A nanobody against the protein component of ribonuclease P

A largely helical surface that mixes charged, polar and hydrophobic groups poses a double problem: a binder must cover the exposed hydrocarbon while finding partners for the polar groups that it screens from water. The site in this study, on the ribonuclease P protein component from Planctomycetota, was such a surface. All structures and binding effects described here were computed, not measured, and may be in error.

Target sequence: MKRFSFPKKKRLVSNEQFKAVLSRSRRSSNGLLILYMAENDCGYCRLGVSIGKSSGNAVVRNRLKRLLREAFRQNQHQIPAGFDYVLMISPRWSRKSNVEKNLKLPIFEQVEASLLALINSNIKD

Starting nanobody: QLQLVESGGGLVQAGGSMRLSCAASRNIDLPYMGWHRQAPGKQRELVAKIVLGRITYADSVKGRFTISRDNTKNTVYLQMNSLKVEDTAVYYCAAIEYPYANIYWGQGTQVTVSS

Co-folded model of the target and the binder:
């Protein structure tokens, strides 16, 4: 389906790519997400998603990665081109989920709202 | 504690119109307000949403439903025209607050479309 298409060239996957973005990026966060944002020279958006083991087992982490990628893909038209983005789950959210002892994945709408709010705050700065 | 109060809903003939309203109990920053619905035996699905001013509709309602929002009252509306039997569901208002992305749901209002 078109909404799940995200070509490999738009993906940041290696440690070297992540380190390069993180070293030059602006960092912002909220209660759900951390966003790193850096200008690139390829002209299109690239996305890396980094979910630490503290966020859950492999099933949970893969679900979180899919939610983050889906929110990004569906909203590419309002996300500035020419930047690299690295998304992580905020420690505040991870601690909340662990303390409650129930698996508490965010729903898509929470991820979407959180992502767009962080991107908007970085554009205006 | 944020509360969402839905109003509207009820019984309507196919082809008819109905307007739903949802008011947030506090005037706080809500980057997301929207409507979801759940038909019997189905999962809850998005109907329409406003995220930071951007409106999105589910394909099944596009052209028939209109979402709008009064930011001064944190109230969202759903105008439903050309209603079909397939639109029969419990309609839920949803809002997401800043900064912790907590989601809040209304109690739901039944919309029944008879043929």
């Amino acid at each position: 389906m078109k909404r799940f298409s995200f070509p490999k060239k738009k993906r940041l996957v290696s440690n070297e790519q992540f380190k390069a973005v993180l070293s030059r990026s602006r960092r912002s966060s909220n209660g759900l997400l951390i966003l790193y944002m850096a200008e690139n020279d390829c002209g299109y958006c690239r996305l890396g998603v980094s979910i630490g083991k503290s966020s859950g087992n492999a099933v949970v982490r893969n679900r979180l990665k899919r939610l983050l990628r889906e929110a990004f893909r569906q909203n590419q038209h309002q996300i500035p081109a020419g930047f690299d983005y690295v998304l992580m789950i905020s420690p505040r959210w991870s601690r909340k989920s662990n303390v409650e002892k129930n698996l508490k994945l965010p729903i898509f709408e929470q991820v979407e709202a959180s992502l767009l709010a962080l991107i908007n705050s970085n554009i205006k700065d | 504690q944020l509360q969402l109060v839905e109003s509207g809903g009820g019984l309507v003939q196919a082809g008819g119109s109905m307007r739903l309203s949802c008011a947030a109990s506090r005037n706080i920053d809500l980057p997301y307000m929207g409507w979801h619905r759940q038909a019997p035996g189905k999962q809850r699905e998005l109907v329409a949403k406003i995220v930071l001013g951007r409106i999105t509709y589910a394909d099944s309602v596009k052209g028939r439903f209109t979402i709008s929002r009064d930011n001064t009252k944190n109230t969202v509306y759903l105008q439903m025209n050309s209603l079909k039997v397939e639109d029969t569901a419990v309609y839920y208002c949803a809002a997401i607050e800043y900064p912790y992305a907590n989601i809040y749901w209304g109690q739901g209002t039944q919309v029944t479309v008879s043929s």

Residues were numbered sequentially along each chain, not by an antibody scheme. In the starting model, the binder's three recognition loops (CDR1, CDR2 and CDR3) converged on the target helix bearing Glu109, Gln110, Glu112, Ala113 and Leu116, with flanking contacts at target Gly31, His77 and Arg92. Each mutant was made from, and compared with, the best design up to that point, called the parent sequence.

1. Asparagine in place of Tyr100, in CDR3, made predicted binding much stronger. The tyrosine had rested against target Gly31 and Arg92, whereas asparagine only grazed these residues and Trp93. Binder Tyr98 also gained a contact with target Asn30. The bulky ring may have cost more to accommodate than its contacts repaid. This mutant became the parent sequence.

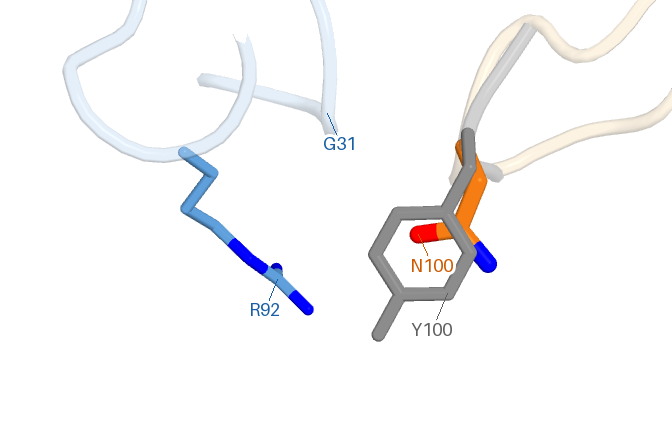
Asparagine in place of Tyr100 near target Gly31 and Arg92, with the old side chain gray, the new one orange and target residues blue. Dashes in these pictures mark polar contacts in a single prediction; the text counts only contacts that most of the models share.

2. With tyrosine in place of Ile103, also in CDR3, predicted binding was far weaker. Isoleucine had lain against target Ile107 and Gln110. The mutant could not be placed reliably on the target, so its contacts were unknown, but a large, rigid ring may not have fitted the space. The swap was dropped.

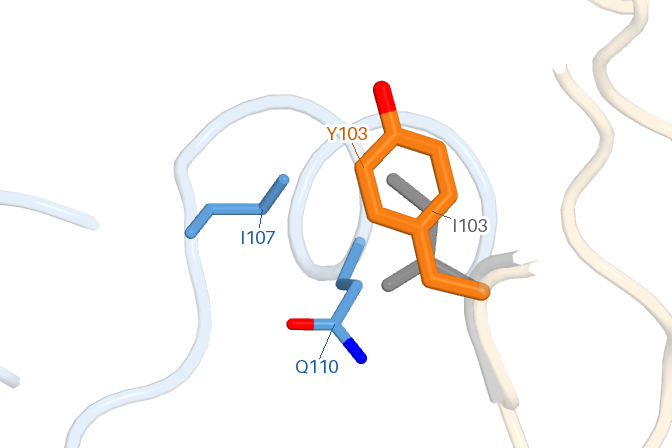
Tyrosine in place of Ile103, with target Ile107 and Gln110.

3. Glycine in place of Ala101, together with leucine in place of Ile103, weakened predicted binding. Glycine kept the backbone hydrogen bond to target Gln110 but, lacking a methyl group, lost the contact with Leu32. Leucine still met target Ile107 and Gln110. Elsewhere, binder His36, Val51 and Tyr98 lost contacts. A looser CDR3 was a plausible cause, although the two swaps were not separated, and neither was carried forward from this mutant.

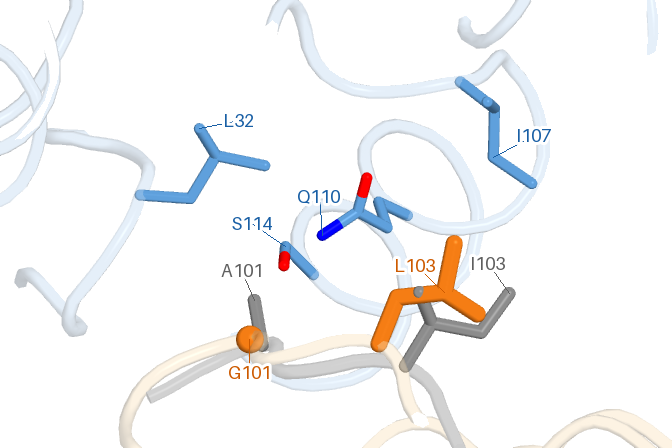
Glycine in place of Ala101 and leucine in place of Ile103, with target Leu32, Ile107, Gln110 and Ser114.

4. A mutant carrying methionine in place of Pro31, in CDR1, and asparagine in place of Ile103 was predicted to bind much more weakly. Pro31 had only skimmed target Ala117, while Ile103 had sat against Ile107 and Gln110. No dependable model of the new complex emerged. Either a polar amide at a hydrophobic contact or the loss of proline's rigidity could have been responsible. The parent sequence stood.

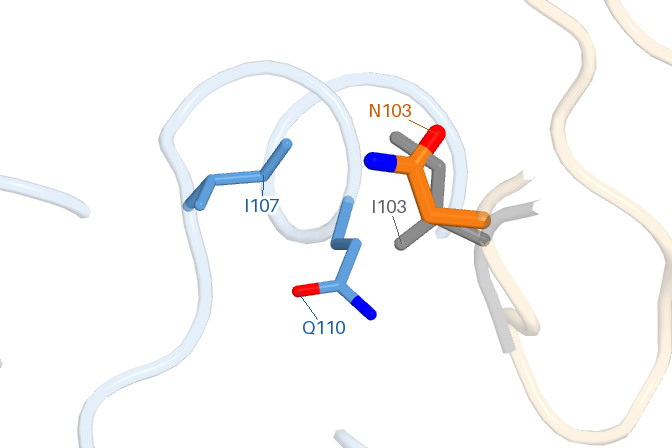
Asparagine in place of Ile103, with target Ile107 and Gln110.

5. Threonine in place of Arg54, in CDR2, left predicted binding essentially unchanged. Like arginine, threonine lay against target Gln78 and formed a hydrogen bond with it. A neutral amide can pair with a hydroxyl as well as with a guanidinium group, so the positive charge appeared dispensable. Arginine was retained.

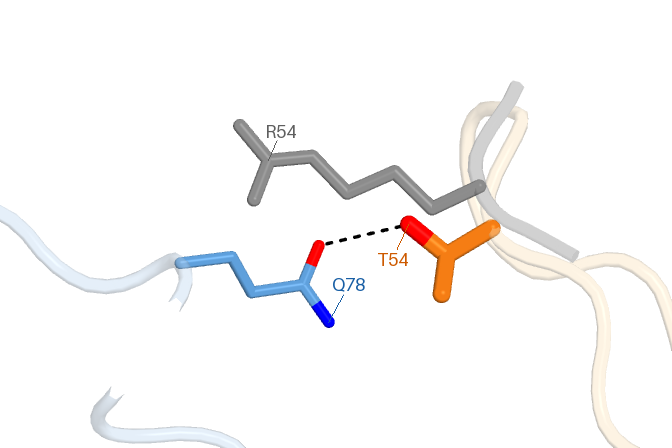
Threonine in place of Arg54, beside target Gln78.

6. Predicted binding was about the same with asparagine in place of Arg54. The hydrogen bond to target Gln78 survived, but the close packing against that residue did not, which suggested that this packing contributed little. The swap was not adopted.

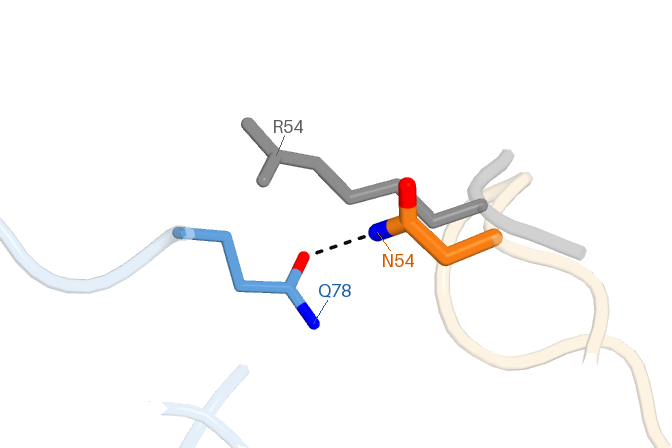
Asparagine in place of Arg54, beside target Gln78.

7. Tryptophan in place of Leu52, in CDR2, made no appreciable difference to predicted binding. Leucine had touched target Leu116 and Asn120; tryptophan covered Leu116 and Ala117 and formed a hydrogen bond to the backbone of Ala113. However, binder His36, Val51 and Ile96 lost their respective contacts with target Glu109, Leu116 and Ala113. Gains around the indole seemed to be offset by these losses, and leucine stayed.

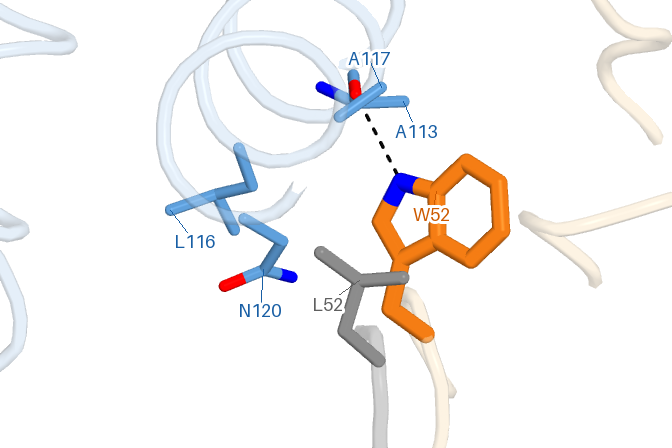
Tryptophan in place of Leu52, with target Ala113, Leu116, Ala117 and Asn120.

8. Asparagine in place of Tyr98 and leucine in place of Ile103, both in CDR3, together strengthened predicted binding. Tyrosine had pressed against target Asn30 and Ala117, which asparagine scarcely reached. Leucine preserved the contacts with target Ile107 and Gln110, while the binder's framework residue His36 parted from Glu109. These contacts did not explain the gain, and neither swap could be credited alone. Both entered the parent sequence.

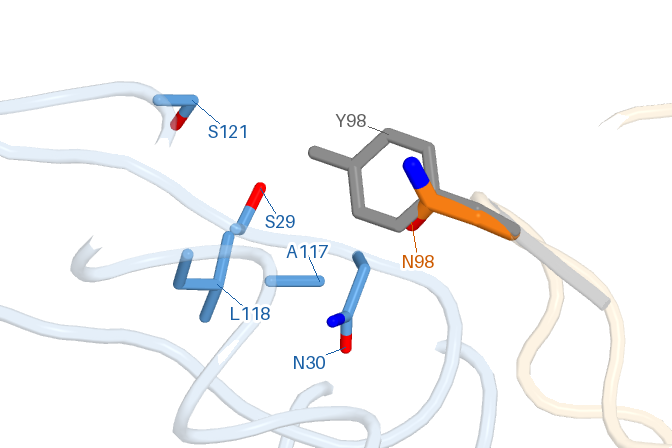
Asparagine in place of Tyr98, with target Ser29, Asn30, Ala117, Leu118 and Ser121.

9. Valine in place of Tyr32, in CDR1, sharply weakened predicted binding. Valine still touched target Glu109, and binder Lys49 even gained a salt bridge to that glutamate, although binder Val51 lost its contact with target Ala113. The contacts alone hardly accounted for so large an effect; perhaps a short, branched side chain could not replace the broad face of the ring. Tyrosine was kept.

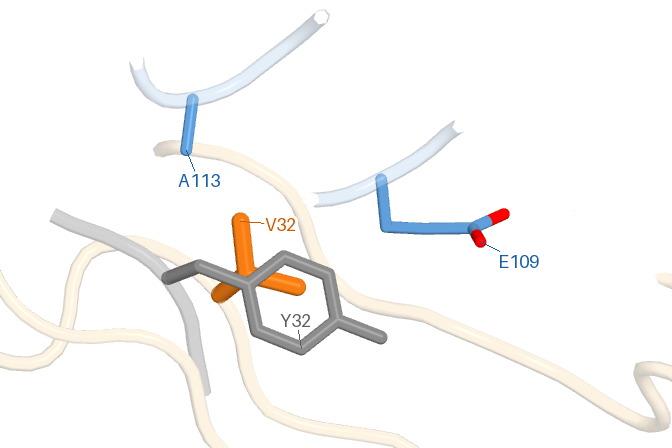
Valine in place of Tyr32, with target Glu109 and Ala113.

10. With isoleucine in place of Arg54, predicted binding held roughly level. The hydrocarbon side chain could not reproduce arginine's hydrogen bond to target Gln78 and made only glancing contact there. Even that bond therefore seemed to be worth little, as is common where water can take over as a partner. The parent sequence was unchanged.

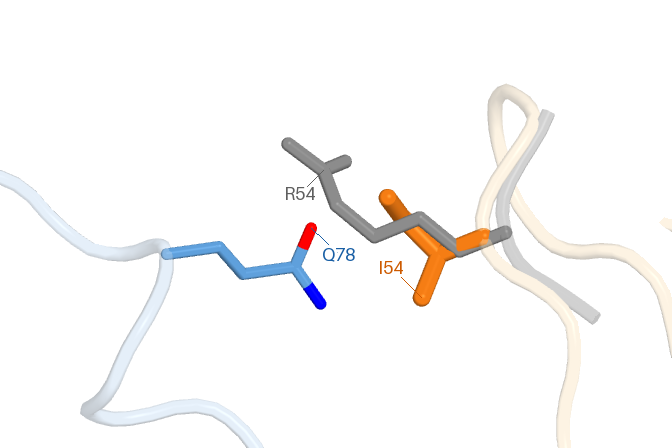
Isoleucine in place of Arg54, beside target Gln78.

11. Methionine in place of Ala101 gave stronger predicted binding. The backbone hydrogen bond to target Gln110 and the contact with Leu32 remained, and the longer side chain also reached Asn30 and Ser114. Binder Arg54 meanwhile gained packing and a hydrogen bond with target His77. The flexible thioether side chain probably filled space between the target's loop and helix that alanine had left open. This mutant became the parent sequence.

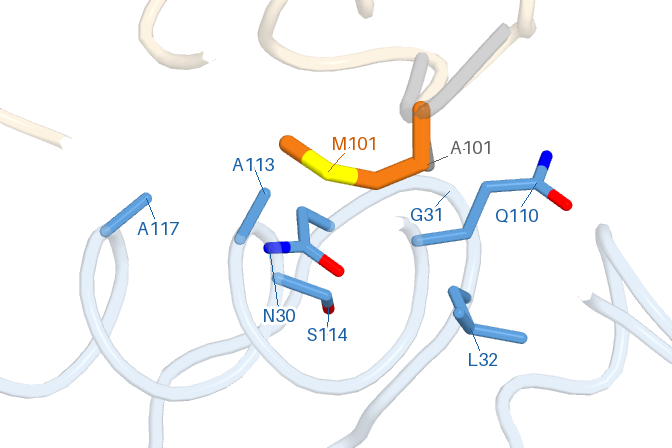
Methionine in place of Ala101, among target residues including Asn30, Leu32, Gln110 and Ser114.

12. With leucine in place of Lys49, in CDR2, predicted binding fell steeply. Lysine had formed a salt bridge with target Glu112, whereas leucine made no lasting contact with the target. Binder Arg54 left target His77 and paired with Glu112, but this evidently did not compensate. The carboxylate appeared to need a polar partner at position 49 itself, and lysine was retained.

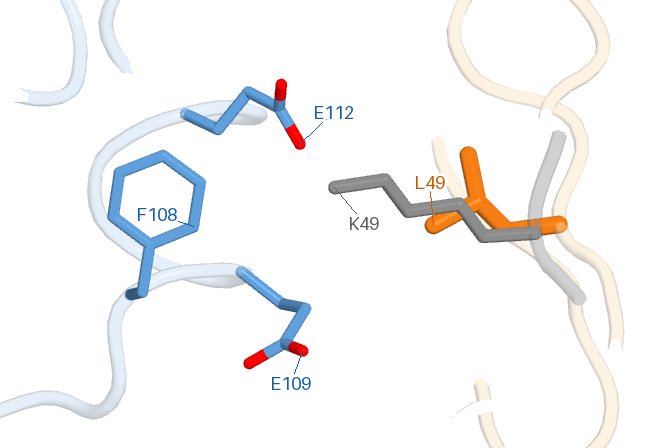
Leucine in place of Lys49, with target Phe108, Glu109 and Glu112.

13. Tyrosine in place of Asn100 and alanine in place of Met101, which restored two starting residues, made predicted binding much weaker. Asparagine had lightly touched target Gly31 and Lys96, and tyrosine did no more than brush Gly31, Leu32 and Arg92. Alanine kept the backbone bond to Gln110 but gave up methionine's contacts with Asn30, Leu32 and Ser114. The result agreed with the single swaps in mutants 1 and 11, and the pair was discarded.

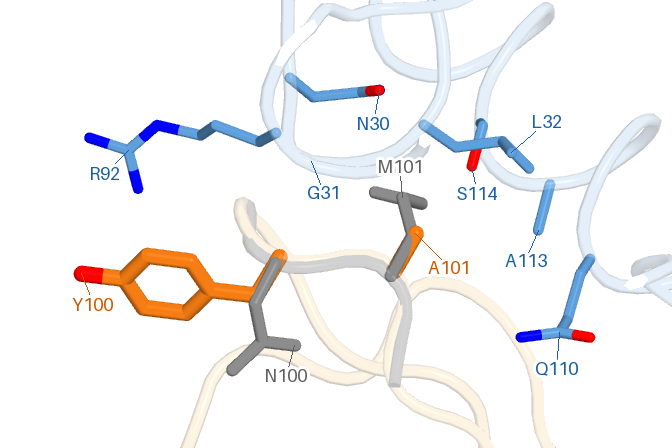
Tyrosine in place of Asn100 and alanine in place of Met101, with target residues including Gly31, Leu32, Arg92 and Gln110.

14. Proline in place of Asn102, in CDR3, led to far weaker predicted binding. Asparagine had formed a hydrogen bond with target Lys96; the mutant's position on the target was too uncertain to interpret. Proline removed the side-chain amide and restricted the backbone between two contacting residues, and either effect could have mattered. Asparagine stayed.

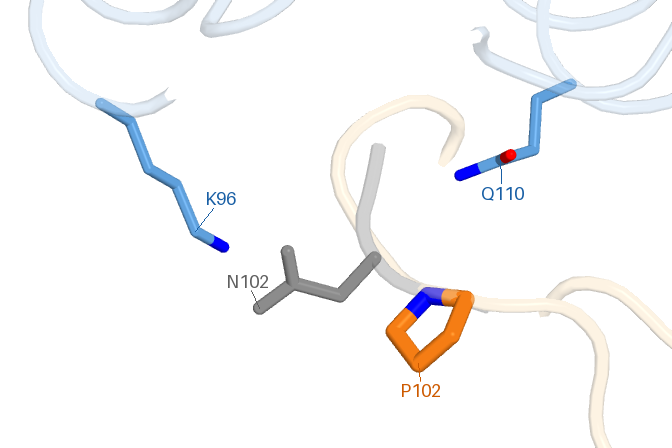
Proline in place of Asn102, with target Lys96 and Gln110.

15. Combining glutamate in place of Asn100 with alanine in place of Met101 weakened predicted binding. Where asparagine had made only faint contacts, glutamate formed a salt bridge with target Arg92 and a backbone hydrogen bond to Lys96. Alanine still engaged Leu32 and Gln110 but no longer reached Asn30 or Ser114. The new polar interactions apparently did not make up for the missing methionine, although glutamate was not tested alone. Neither swap was kept.

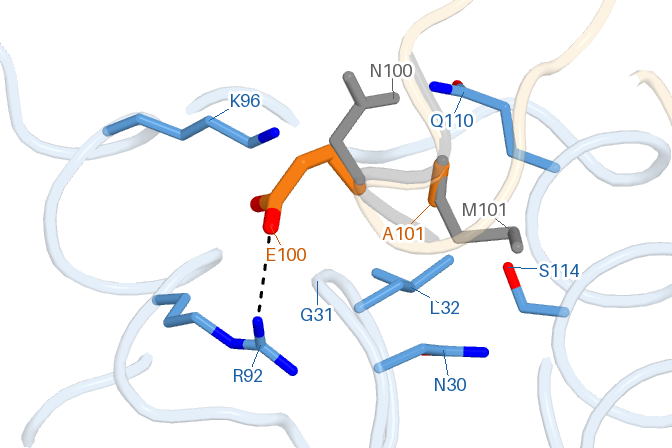
Glutamate in place of Asn100 and alanine in place of Met101, with target residues including Leu32, Arg92, Lys96 and Gln110.

16. Tyrosine in place of Lys49 left predicted binding much as it was. The lysine's salt bridge gave way to a hydrogen bond with target Glu112, and the ring lay against Glu109 and Glu112. Binder His36 gained a hydrogen bond to Glu109, while binder Arg54 traded its hydrogen bond with target His77 for a salt bridge with Glu112. Since that bridge had also appeared in mutant 12, tyrosine's own contacts, perhaps helped by His36, probably set it apart from leucine. The parent sequence kept lysine.

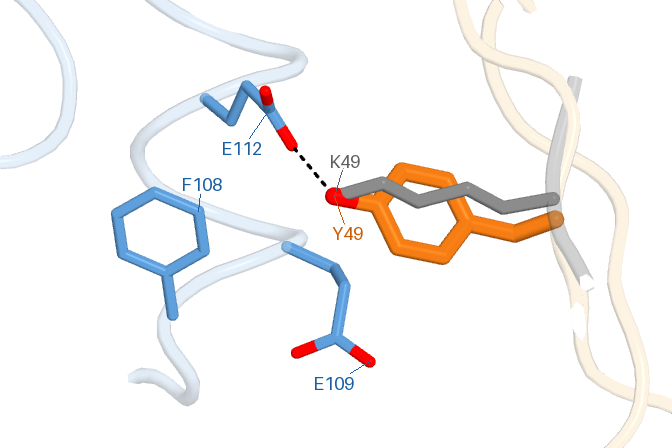
Tyrosine in place of Lys49, with target Phe108, Glu109 and Glu112.

The best design overall was mutant 11, which carried asparagine in place of both Tyr98 and Tyr100, methionine in place of Ala101 and leucine in place of Ile103. Its interface was modelled with confidence, and its predicted binding was much stronger than that of the starting nanobody.

Final sequence: QLQLVESGGGLVQAGGSMRLSCAASRNIDLPYMGWHRQAPGKQRELVAKIVLGRITYADSVKGRFTISRDNTKNTVYLQMNSLKVEDTAVYYCAAIENPNMNLYWGQGTQVTVSS

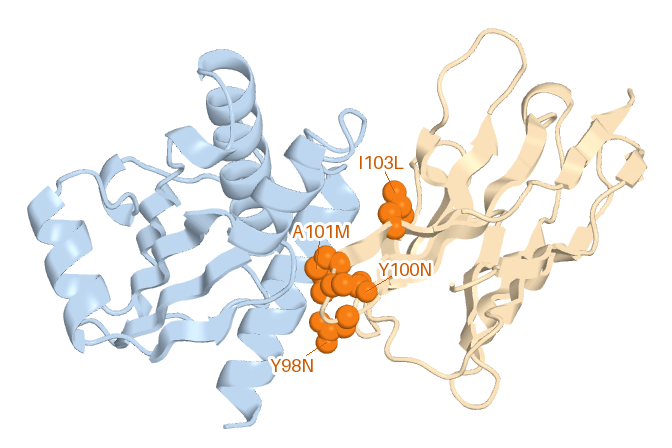
The whole final complex, with the target pale blue, the binder pale orange and the side chains that differ from the start shown as orange spheres.

Taken together, the predictions favored a binder that met the acidic part of the target helix with Tyr32 against Glu109 and with a residue at position 49, lysine or tyrosine, able to bond to Glu112. Binder Val51, Leu52 and Ile96 covered the neighboring hydrophobic surface at target Ala113 and Leu116. In CDR3, the backbones of Pro99 and Met101 bonded to target Gly31 and Gln110, and Asn102 bonded to Lys96. The preferred side chains in this loop were a long, flexible, nonpolar one at 101, an aliphatic one at 103 and a small polar one at 100. Asparagine at 98 was favored in combination with Leu103, while position 54 tolerated charged, polar and nonpolar residues alike.

The predictions disfavored tyrosine at binder positions 100 and 103, valine at 32, leucine at 49, proline at 102 and a shortened side chain at 101. An added hydrogen bond or salt bridge did not reliably strengthen predicted binding when other contacts were lost along with it.